# Side-chain replacements in a nanobody against a newt Myb/SANT-like protein

The target is a Myb/SANT-like DNA-binding domain-containing protein from the newt *Pleurodeles waltl*, possibly represented here by a single domain. The binder is a 116-residue nanobody, with three loops, CDR1 to CDR3, on a supporting framework.

Target sequence: MARVSGERAPAFTSEELERLVDGVLPQYRLIYGTPEQQVSANQKKGIWRAIAKDERTLGVYDRRSTHCRKRWEDLRRWARKTAEAQLGMASQ

Starting nanobody: QLQLVESGGGLVQAGGSMRLSCAASGTLRNSVVGWHRQAPGKQRELVAKIDIFDTDRDDSVKGRFTISRDNTKNTVYLQMNSLKVEDTAVYYCAAVSLTSGFKLYWGQGTQVTVSS

The two are predicted to dock like this:
Amino acid sequence: MARVSGERAPAFTSEELERLVDGVLPQYRLIYGTPEQQVSANQKKGIWRAIAKDERTLGVYDRRSTHCRKRWEDLRRWARKTAEAQLGMASQ
Amino acid sequence: QLQLVESGGGLVQAGGSMRLSCAASGTLRNSVVGWHRQAPGKQRELVAKIDIFDTDRDDSVKGRFTISRDNTKNTVYLQMNSLKVEDTAVYYCAAVSLTSGFKLYWGQGTQVTVSS
Repeated sequence: MARVSGERAPAFTSEELERLVDGVLPQYRLIYGTPEQQVSANQKKGIWRAIAKDERTLGVYDRRSTHCRKRWEDLRRWARKTAEAQLGMASQ
Repeated sequence: QLQLVESGGGLVQAGGSMRLSCAASGTLRNSVVGWHRQAPGKQRELVAKIDIFDTDRDDSVKGRFTISRDNTKNTVYLQMNSLKVEDTAVYYCAAVSLTSGFKLYWGQGTQVTVSS
């Protein structure tokens, strides 16, 4: 590859991931709960903006709301797959 | 380094109940936690798990075992009811940390012996 287009954001550090999880879990039902528990789409955007603002206080990288949301969704998917495999392998 | 310590095992008569505890040296709110058991001559098997997103429970023992979590105490519990002799095993808690590179941590195990 002659040139990589733009620089990718660095991977979240362990500290950033801890902050991300701590930011999302108290808000989990508001984002992902039942229709009665969930807030509006605009309110969800506000939650993600606040999470991103908290991430930026770590001084590691300029994390934006969409990046935090995507990282969380990837973490959920990957954690489920990886944790199930590791726990299942330990049973063998 | 997360350390896990099981407690609450011992001798119990068939039909009885027992609650195991798994105390962690740090937070478990960022971990998927499972209870495993290993009976003499058998492979270790997962008997219950709980994650950080939604509570998932494995009823591999026909709904007799219930896992729960208390994040304020960094502790996970296994409530075992209607115990049978075949539940006799060493019970281990295990945790997979979502924020420490998915490292798998094990406790030392606690013996549960169910007498007829």

The target site is mostly helical. It draws on residues from Ser14 to Arg29 and from Trp72 to Leu87, followed by a loop from Gly88 to Gln92. Numbering is sequential along each chain and follows no antibody scheme. All structures and binding effects described here are computed, not measured.

Each variant is made from the best design so far, called the reference, and compared with it.

## F53R + D54A

Binder Phe53 and Asp54 lie in CDR2. Their contacts are unknown, because the starting nanobody cannot be placed reliably on the target. Does the F53R + D54A variant enhance binding?

Prediction: No, it is expected to reduce binding. Its placement is also uncertain, so contacts cannot explain the result. The pair removes an aromatic ring and makes the loop more positive, and the two effects cannot be separated.

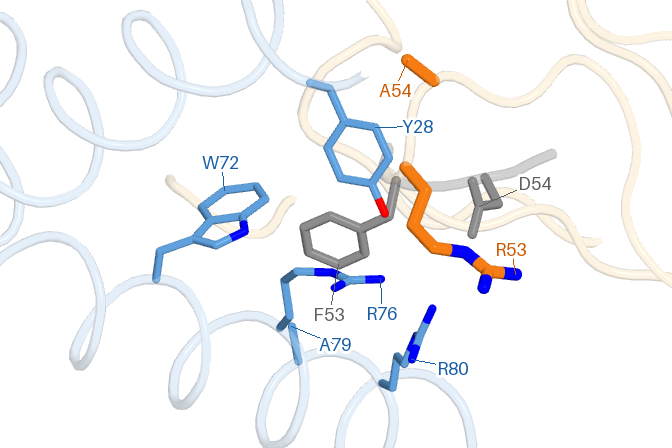
F53R + D54A, with the old side chains in gray, the new ones in orange and target Tyr28, Trp72, Arg76, Ala79 and Arg80 in blue. Dashes in these pictures mark polar contacts in a single prediction; a bond that most other predictions lack is treated as absent in the text.

## D54S

Binder Asp54, with no established partner, now changes alone to a small, uncharged serine. Is D54S likely to harm binding?

Prediction: No, it is likely neutral. The binding geometry remains unresolved, but the negative charge seems dispensable. The starting design stays the reference.

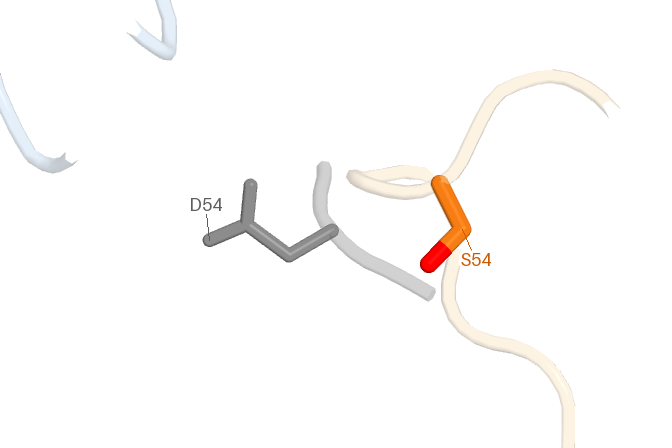
D54S, with the old binder laid onto the new pose and no target residue near enough to draw.

## K49Y

Binder Lys49, in CDR2, also has no contacts that can be assigned. Tyrosine replaces its flexible, positive side chain with an aromatic one. Does K49Y disrupt association with the target?

Prediction: No, modelled association is about the same. There is still no dependable arrangement to interpret, and Lys49 stays.

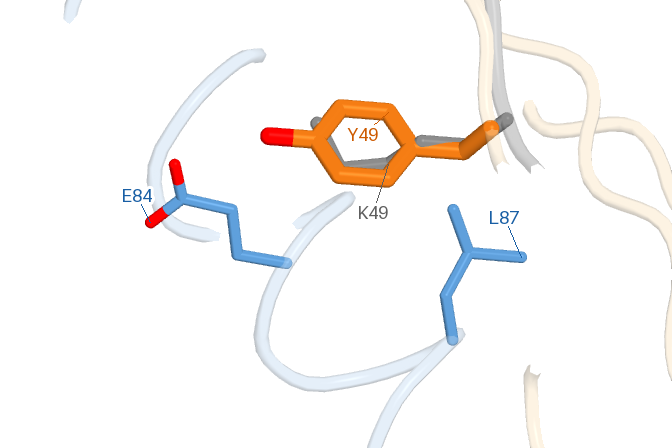
K49Y, shown with target Glu84 and Leu87.

## L98I

Binder Leu98 sits in CDR3, its partners undefined. Suppose it were replaced by its isomer, isoleucine. What would happen to binding?

Prediction: It would likely improve. The nanobody now takes a credible position, with Ile98 resting against target Leu75 and Ala79. Isoleucine branches nearer the backbone than leucine, and that shape may suit this nonpolar helical patch or steady the loop. L98I is carried forward.

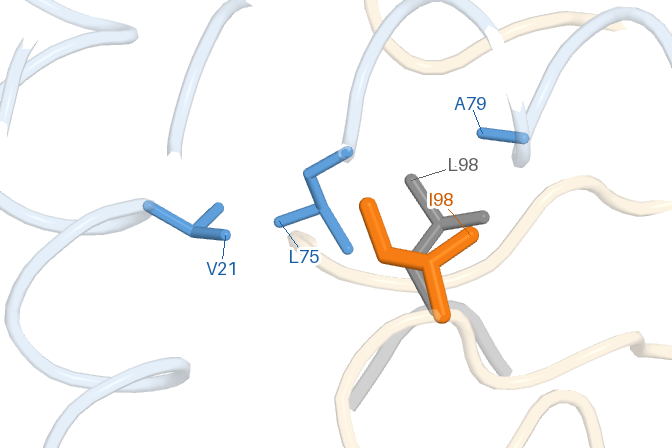
L98I, shown with target Val21, Leu75 and Ala79.

## A94V + I98W

In the binder's CDR3, Ala94 grazes target Leu87, while Ile98 lies against target Leu75 and Ala79. Both replacements add bulk. Is this variant a stronger binder than the reference, or a weaker one?

Prediction: Probably a weaker one, and it is set aside. The complex no longer has a well-defined geometry. Tryptophan may be too large for the patch that isoleucine fits, although Val94 could also be responsible.

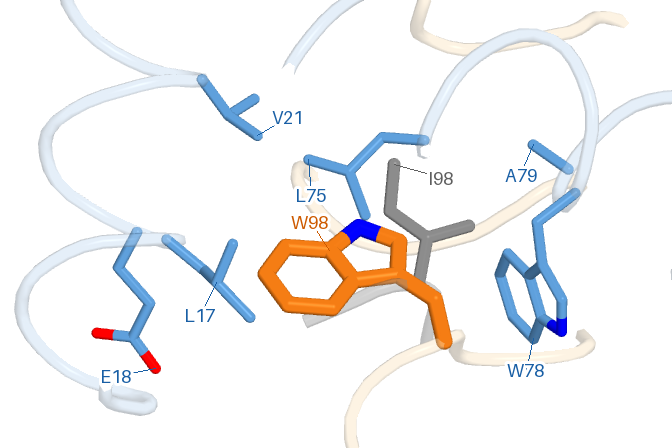
I98W, shown with target Leu17, Glu18, Val21, Leu75, Trp78 and Ala79.

## T99Y

Binder Thr99, in CDR3, makes a backbone hydrogen bond to target Ser14 and nestles against Leu17 and Glu18. Does the T99Y variant enhance binding?

Prediction: No, predicted binding falls, and Thr99 stays. No new contacts can be assigned with confidence. A large ring plausibly prevents the loop from approaching the helix as closely as threonine allows.

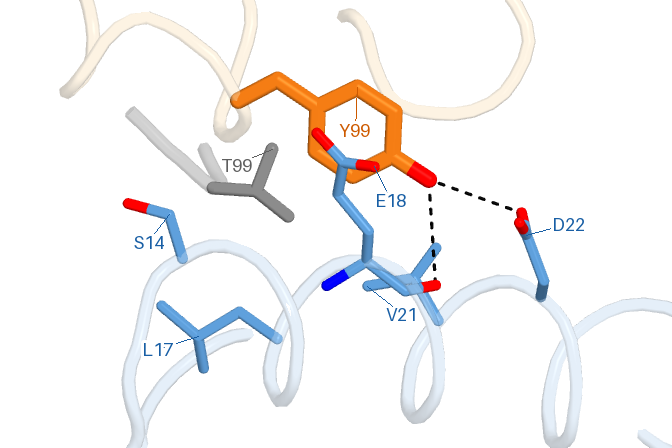
T99Y, shown with target Ser14, Leu17, Glu18, Val21 and Asp22.

## R29S

Binder Arg29, in CDR1, forms a salt bridge with target Asp22. Is replacing it with serine likely to harm binding?

Prediction: Yes, it is likely harmful, and the reference stands. The nanobody's position becomes uncertain. Short, neutral serine cannot form the salt bridge, which suggests that this charge pair helps anchor CDR1.

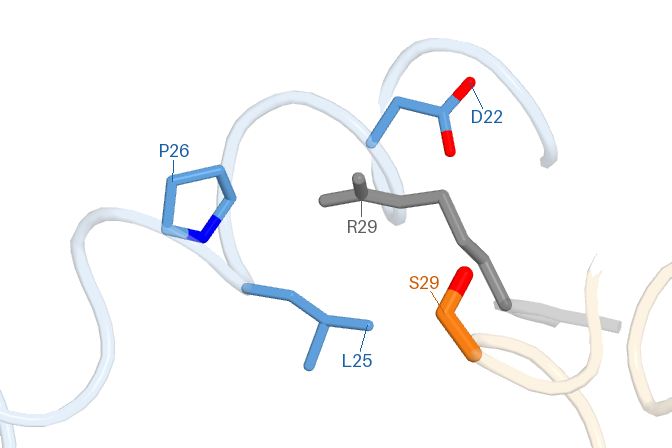
R29S, shown with target Asp22, Leu25 and Pro26.

## D54G

In the current reference, binder Asp54 only brushes target Tyr28. Glycine removes its side chain altogether. Does D54G disrupt association?

Prediction: No, computed association is essentially unaffected, and Asp54 stays. Gly54 has no lasting contact with the target. Since serine is tolerated too, Arg53 becomes the likelier cause of the F53R + D54A result, although neither of those replacements is tested alone.

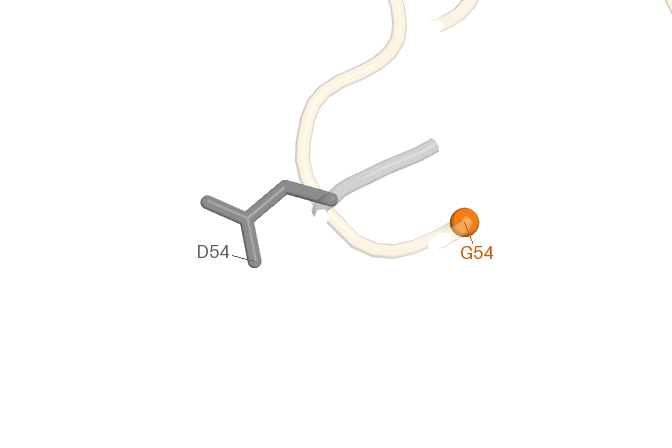
D54G, with the old binder superimposed on the new pose and no target residue close enough to show.

## L104I

Binder Leu104, in CDR3, makes glancing contact with target Gln86 and Leu87. Suppose L104I were introduced. What would happen to binding?

Prediction: Probably little change at all, so Leu104 stays. Ile104 skims the same residues and target Ala90. Such loose contact presumably does little to distinguish the two isomers.

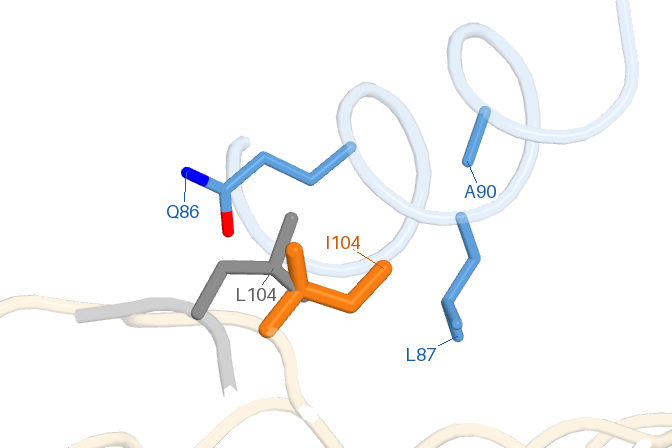
L104I, shown with target Gln86, Leu87 and Ala90.

## F102G

Binder Phe102, in CDR3, lies against target Trp78, Ala79 and Thr82 and makes a backbone hydrogen bond to Gln86. Which better describes the F102G variant: a stronger binder than the reference, or a weaker one?

Prediction: A far stronger binder, as modelled. Gly102 gives up the ring's packing but keeps the hydrogen bond, and binder framework residue Leu46 gains contact with target Gly88, Met89 and Ala90.

Removing the ring, or freeing the backbone, may let the nanobody settle against the target loop. A side chain can thus touch the target and still hinder the overall fit. F102G joins the reference.

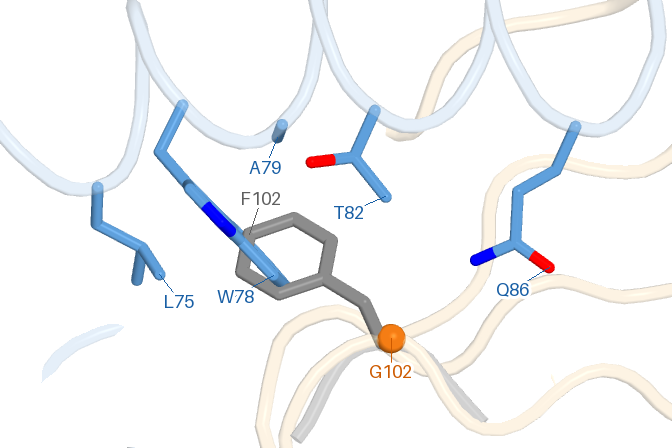
F102G, shown with target Leu75, Trp78, Ala79, Thr82 and Gln86.

## R29K + N30Y

In the binder's CDR1, Arg29 pairs with target Asp22, while Asn30 lightly touches target Glu18, Val21 and Asp22. Does the R29K + N30Y variant enhance binding?

Prediction: Yes, a large gain is predicted, and both replacements are kept. Lys29 preserves the salt bridge. Tyr30 packs against Glu18, Val21 and Asp22 and hydrogen-bonds to Asp22. Tyrosine offers a broad ring and a hydroxyl, which could suit this partly nonpolar, partly acidic surface, but this variant alone cannot divide the credit.

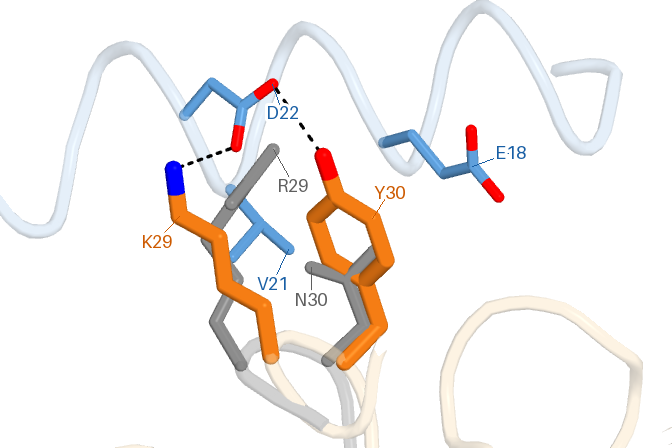
R29K + N30Y, shown with target Glu18, Val21 and Asp22.

## L28I

Binder Leu28, in CDR1, has no persistent contact with the target. Is L28I likely to harm binding?

Prediction: No, it is likely neutral, and it is not adopted. Ile28 likewise finds no steady partner, which probably explains the tolerance. Elsewhere, binder Ile98 picks up contact with target Trp78 without evident benefit.

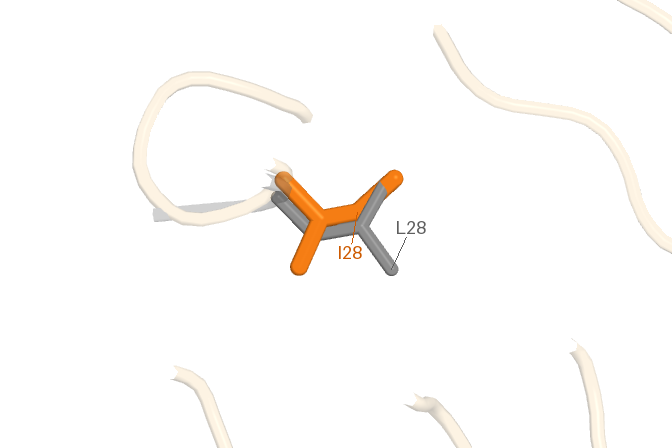
L28I, with no target residue near enough to draw.

## T99K

Binder Thr99 still contacts target Leu17 and Glu18 and has its backbone hydrogen bond to Ser14. Lysine is longer and positively charged. Does T99K disrupt association?

Prediction: Yes, modelled association is severely disrupted, and Thr99 stays. Lys99 lies against target Glu18 and forms a salt bridge with it, but the Ser14 and Leu17 contacts vanish. Binder Ile98 also loses target Ala79 while gaining Trp78, and binder Lys49 loses its hydrogen bond to the target's Gly88 backbone.

Together with T99Y, this suggests that position 99 needs a compact residue. A new charge pair apparently cannot repay the disturbed fit.

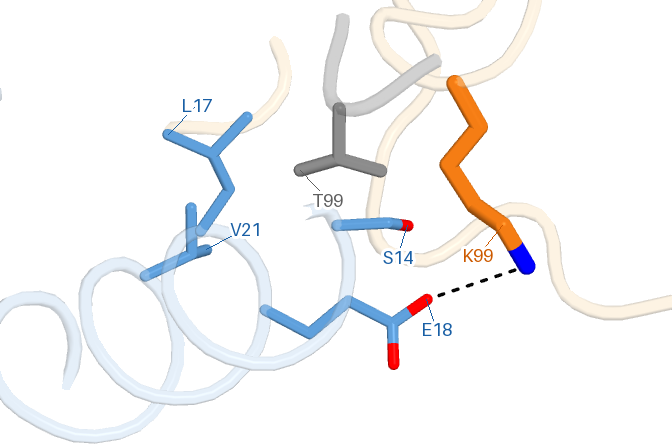
T99K, shown with target Ser14, Leu17, Glu18 and Val21.

## F53L

Binder Phe53, in CDR2, rests on target Trp72 and Arg76. Suppose leucine, smaller but still nonpolar, took its place. What would happen to binding?

Prediction: It would likely improve. Leu53 fits against target Leu25, Tyr28 and Arg76. Binder Ile52 now reaches target Trp72, and binder Asp51 and Asp56 both form salt bridges with target Arg76.

The smaller side chain may let CDR2 seat more snugly. The nearby Arg76 could also help explain why the earlier variant with a positive Arg53 fares poorly. F53L is carried forward.

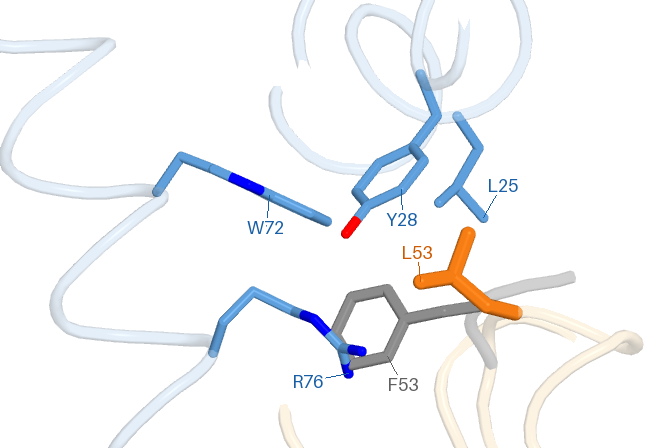
F53L, shown with target Leu25, Tyr28, Trp72 and Arg76.

## I98F

Binder Ile98 contacts target Leu75 and Ala79. Phenylalanine keeps the position hydrophobic but makes it aromatic. Is the I98F variant a stronger binder than the reference, or a weaker one?

Prediction: It is expected to be weaker, so Ile98 stays. Phe98 keeps Ala79 but trades Leu75 for Trp78, and binder Lys49 no longer packs against target Leu87. With leucine and the tryptophan-bearing variant also trailing isoleucine, shape seems to matter here beyond hydrophobicity.

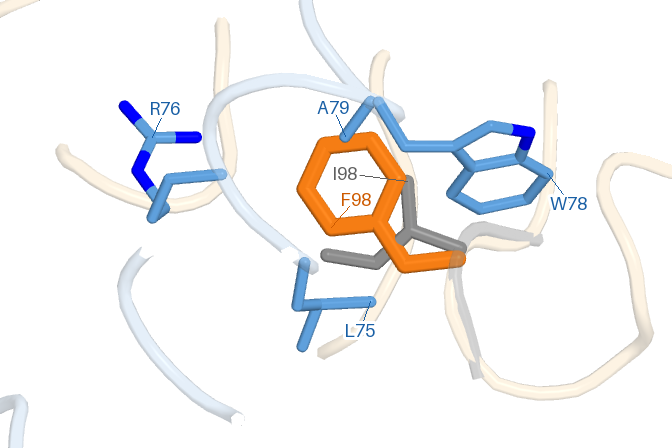
I98F, shown with target Leu75, Arg76, Trp78 and Ala79.

## G102T + L104Q

In the binder's CDR3, Gly102 hydrogen-bonds through its backbone to target Gln86, and Leu104 grazes target Gln86 and Leu87. Does the G102T + L104Q variant enhance binding?

Prediction: No, computed binding is reduced, and neither replacement is kept. Thr102 meets target Trp78 but loses the hydrogen bond, while Gln104 lies against Gln86 and bonds to its backbone. Binder Leu46 loses its packing with target Met89, as does binder Lys49 with target Leu87.

A side chain at 102 may again hinder seating against the target loop, though Gln104 could share the blame.

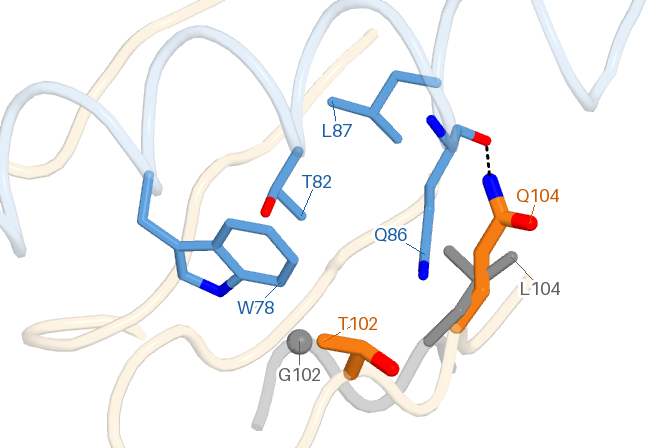
G102T + L104Q, shown with target Trp78, Thr82, Gln86 and Leu87.

## Y30N

Binder Tyr30 covers target Glu18, Val21 and Asp22 and hydrogen-bonds to Asp22. This replacement restores the original asparagine while leaving binder Lys29 in place. Is Y30N likely to harm binding?

Prediction: Yes, it is likely harmful, and Tyr30 stays. Asn30 only skims Glu18 and Val21, and the hydrogen bond is gone. By isolating position 30, this variant supports a contribution from tyrosine to the earlier paired gain, probably through both packing and hydrogen bonding.

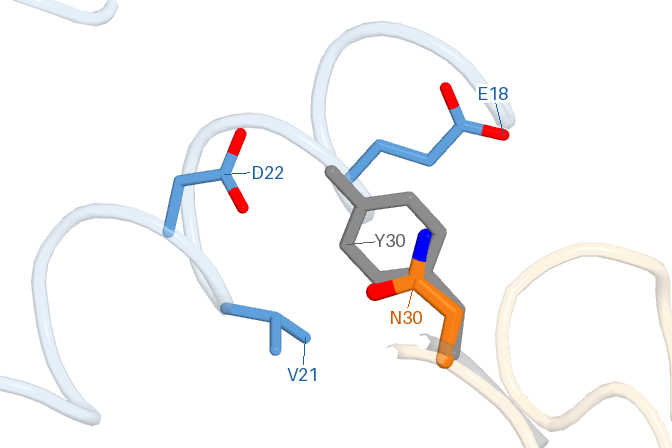
Y30N, shown with target Glu18, Val21 and Asp22.

## G34L

Binder Gly34, in CDR1, makes slight contact with target Leu87. Leucine adds a branched, hydrophobic side chain. Does G34L disrupt association?

Prediction: Yes, predicted association is much weaker, and Gly34 stays. Leu34 presses against target Gln86, and the nanobody shifts. Binder Val32 loses target Ala83 and Leu87, and binder His36 loses its hydrogen bond to the Leu87 backbone, although binder Lys49 gains contact with Ala83. Glycine probably leaves room that the target helix needs.

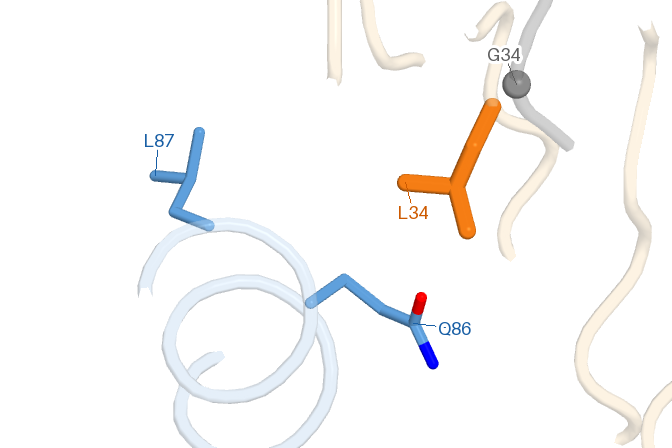
G34L, shown with target Gln86 and Leu87.

## The resulting design

The best design carries R29K + N30Y + F53L + L98I + F102G. It is predicted to bind far better than the starting nanobody, and its interface is modelled with confidence.

Final sequence: QLQLVESGGGLVQAGGSMRLSCAASGTLKYSVVGWHRQAPGKQRELVAKIDILDTDRDDSVKGRFTISRDNTKNTVYLQMNSLKVEDTAVYYCAAVSITSGGKLYWGQGTQVTVSS

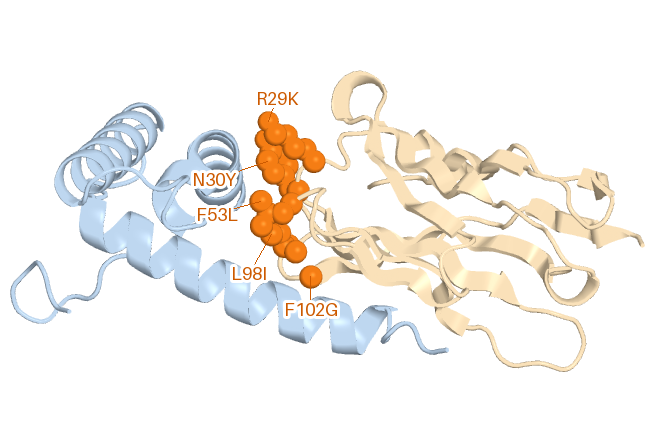
The whole final complex, with the target in pale blue, the binder in pale orange and the side chains that differ from the start as orange spheres.

## What this target wants from a binder

Around target Glu18, Val21 and Asp22, the predictions favor a positive side chain at binder position 29 and tyrosine at 30. Nearby, they favor compact Thr99 against target Ser14, Leu17 and Glu18, and Ile98 on target Leu75 and Ala79.

In CDR2, they favor medium-sized hydrophobic residues flanked by acids. Binder Ile52 meets target Val21 and Trp72, binder Leu53 meets target Leu25, Tyr28 and Arg76, and binder Asp51 and Asp56 pair with that arginine.

Near target Gln86 and Leu87, they favor glycine at binder positions 34 and 102, apparently to allow a close approach. Binder Val32, His36, Lys49 and Val96 surround target Leu87, while binder Leu46, Asp58 and Ser60 meet the following loop. These supporting roles, like those of positions 51, 52 and 56, are inferred mainly from modelled contacts.

The single replacements tried at peripheral binder positions 28, 54 and 104 make little difference. The predictions argue against losing the charge at 29 or the ring at 30, placing aromatics at 98 or large residues at 99, and adding bulk at 34 or 102. New local contacts appear to help only when the rest of the interface keeps its fit.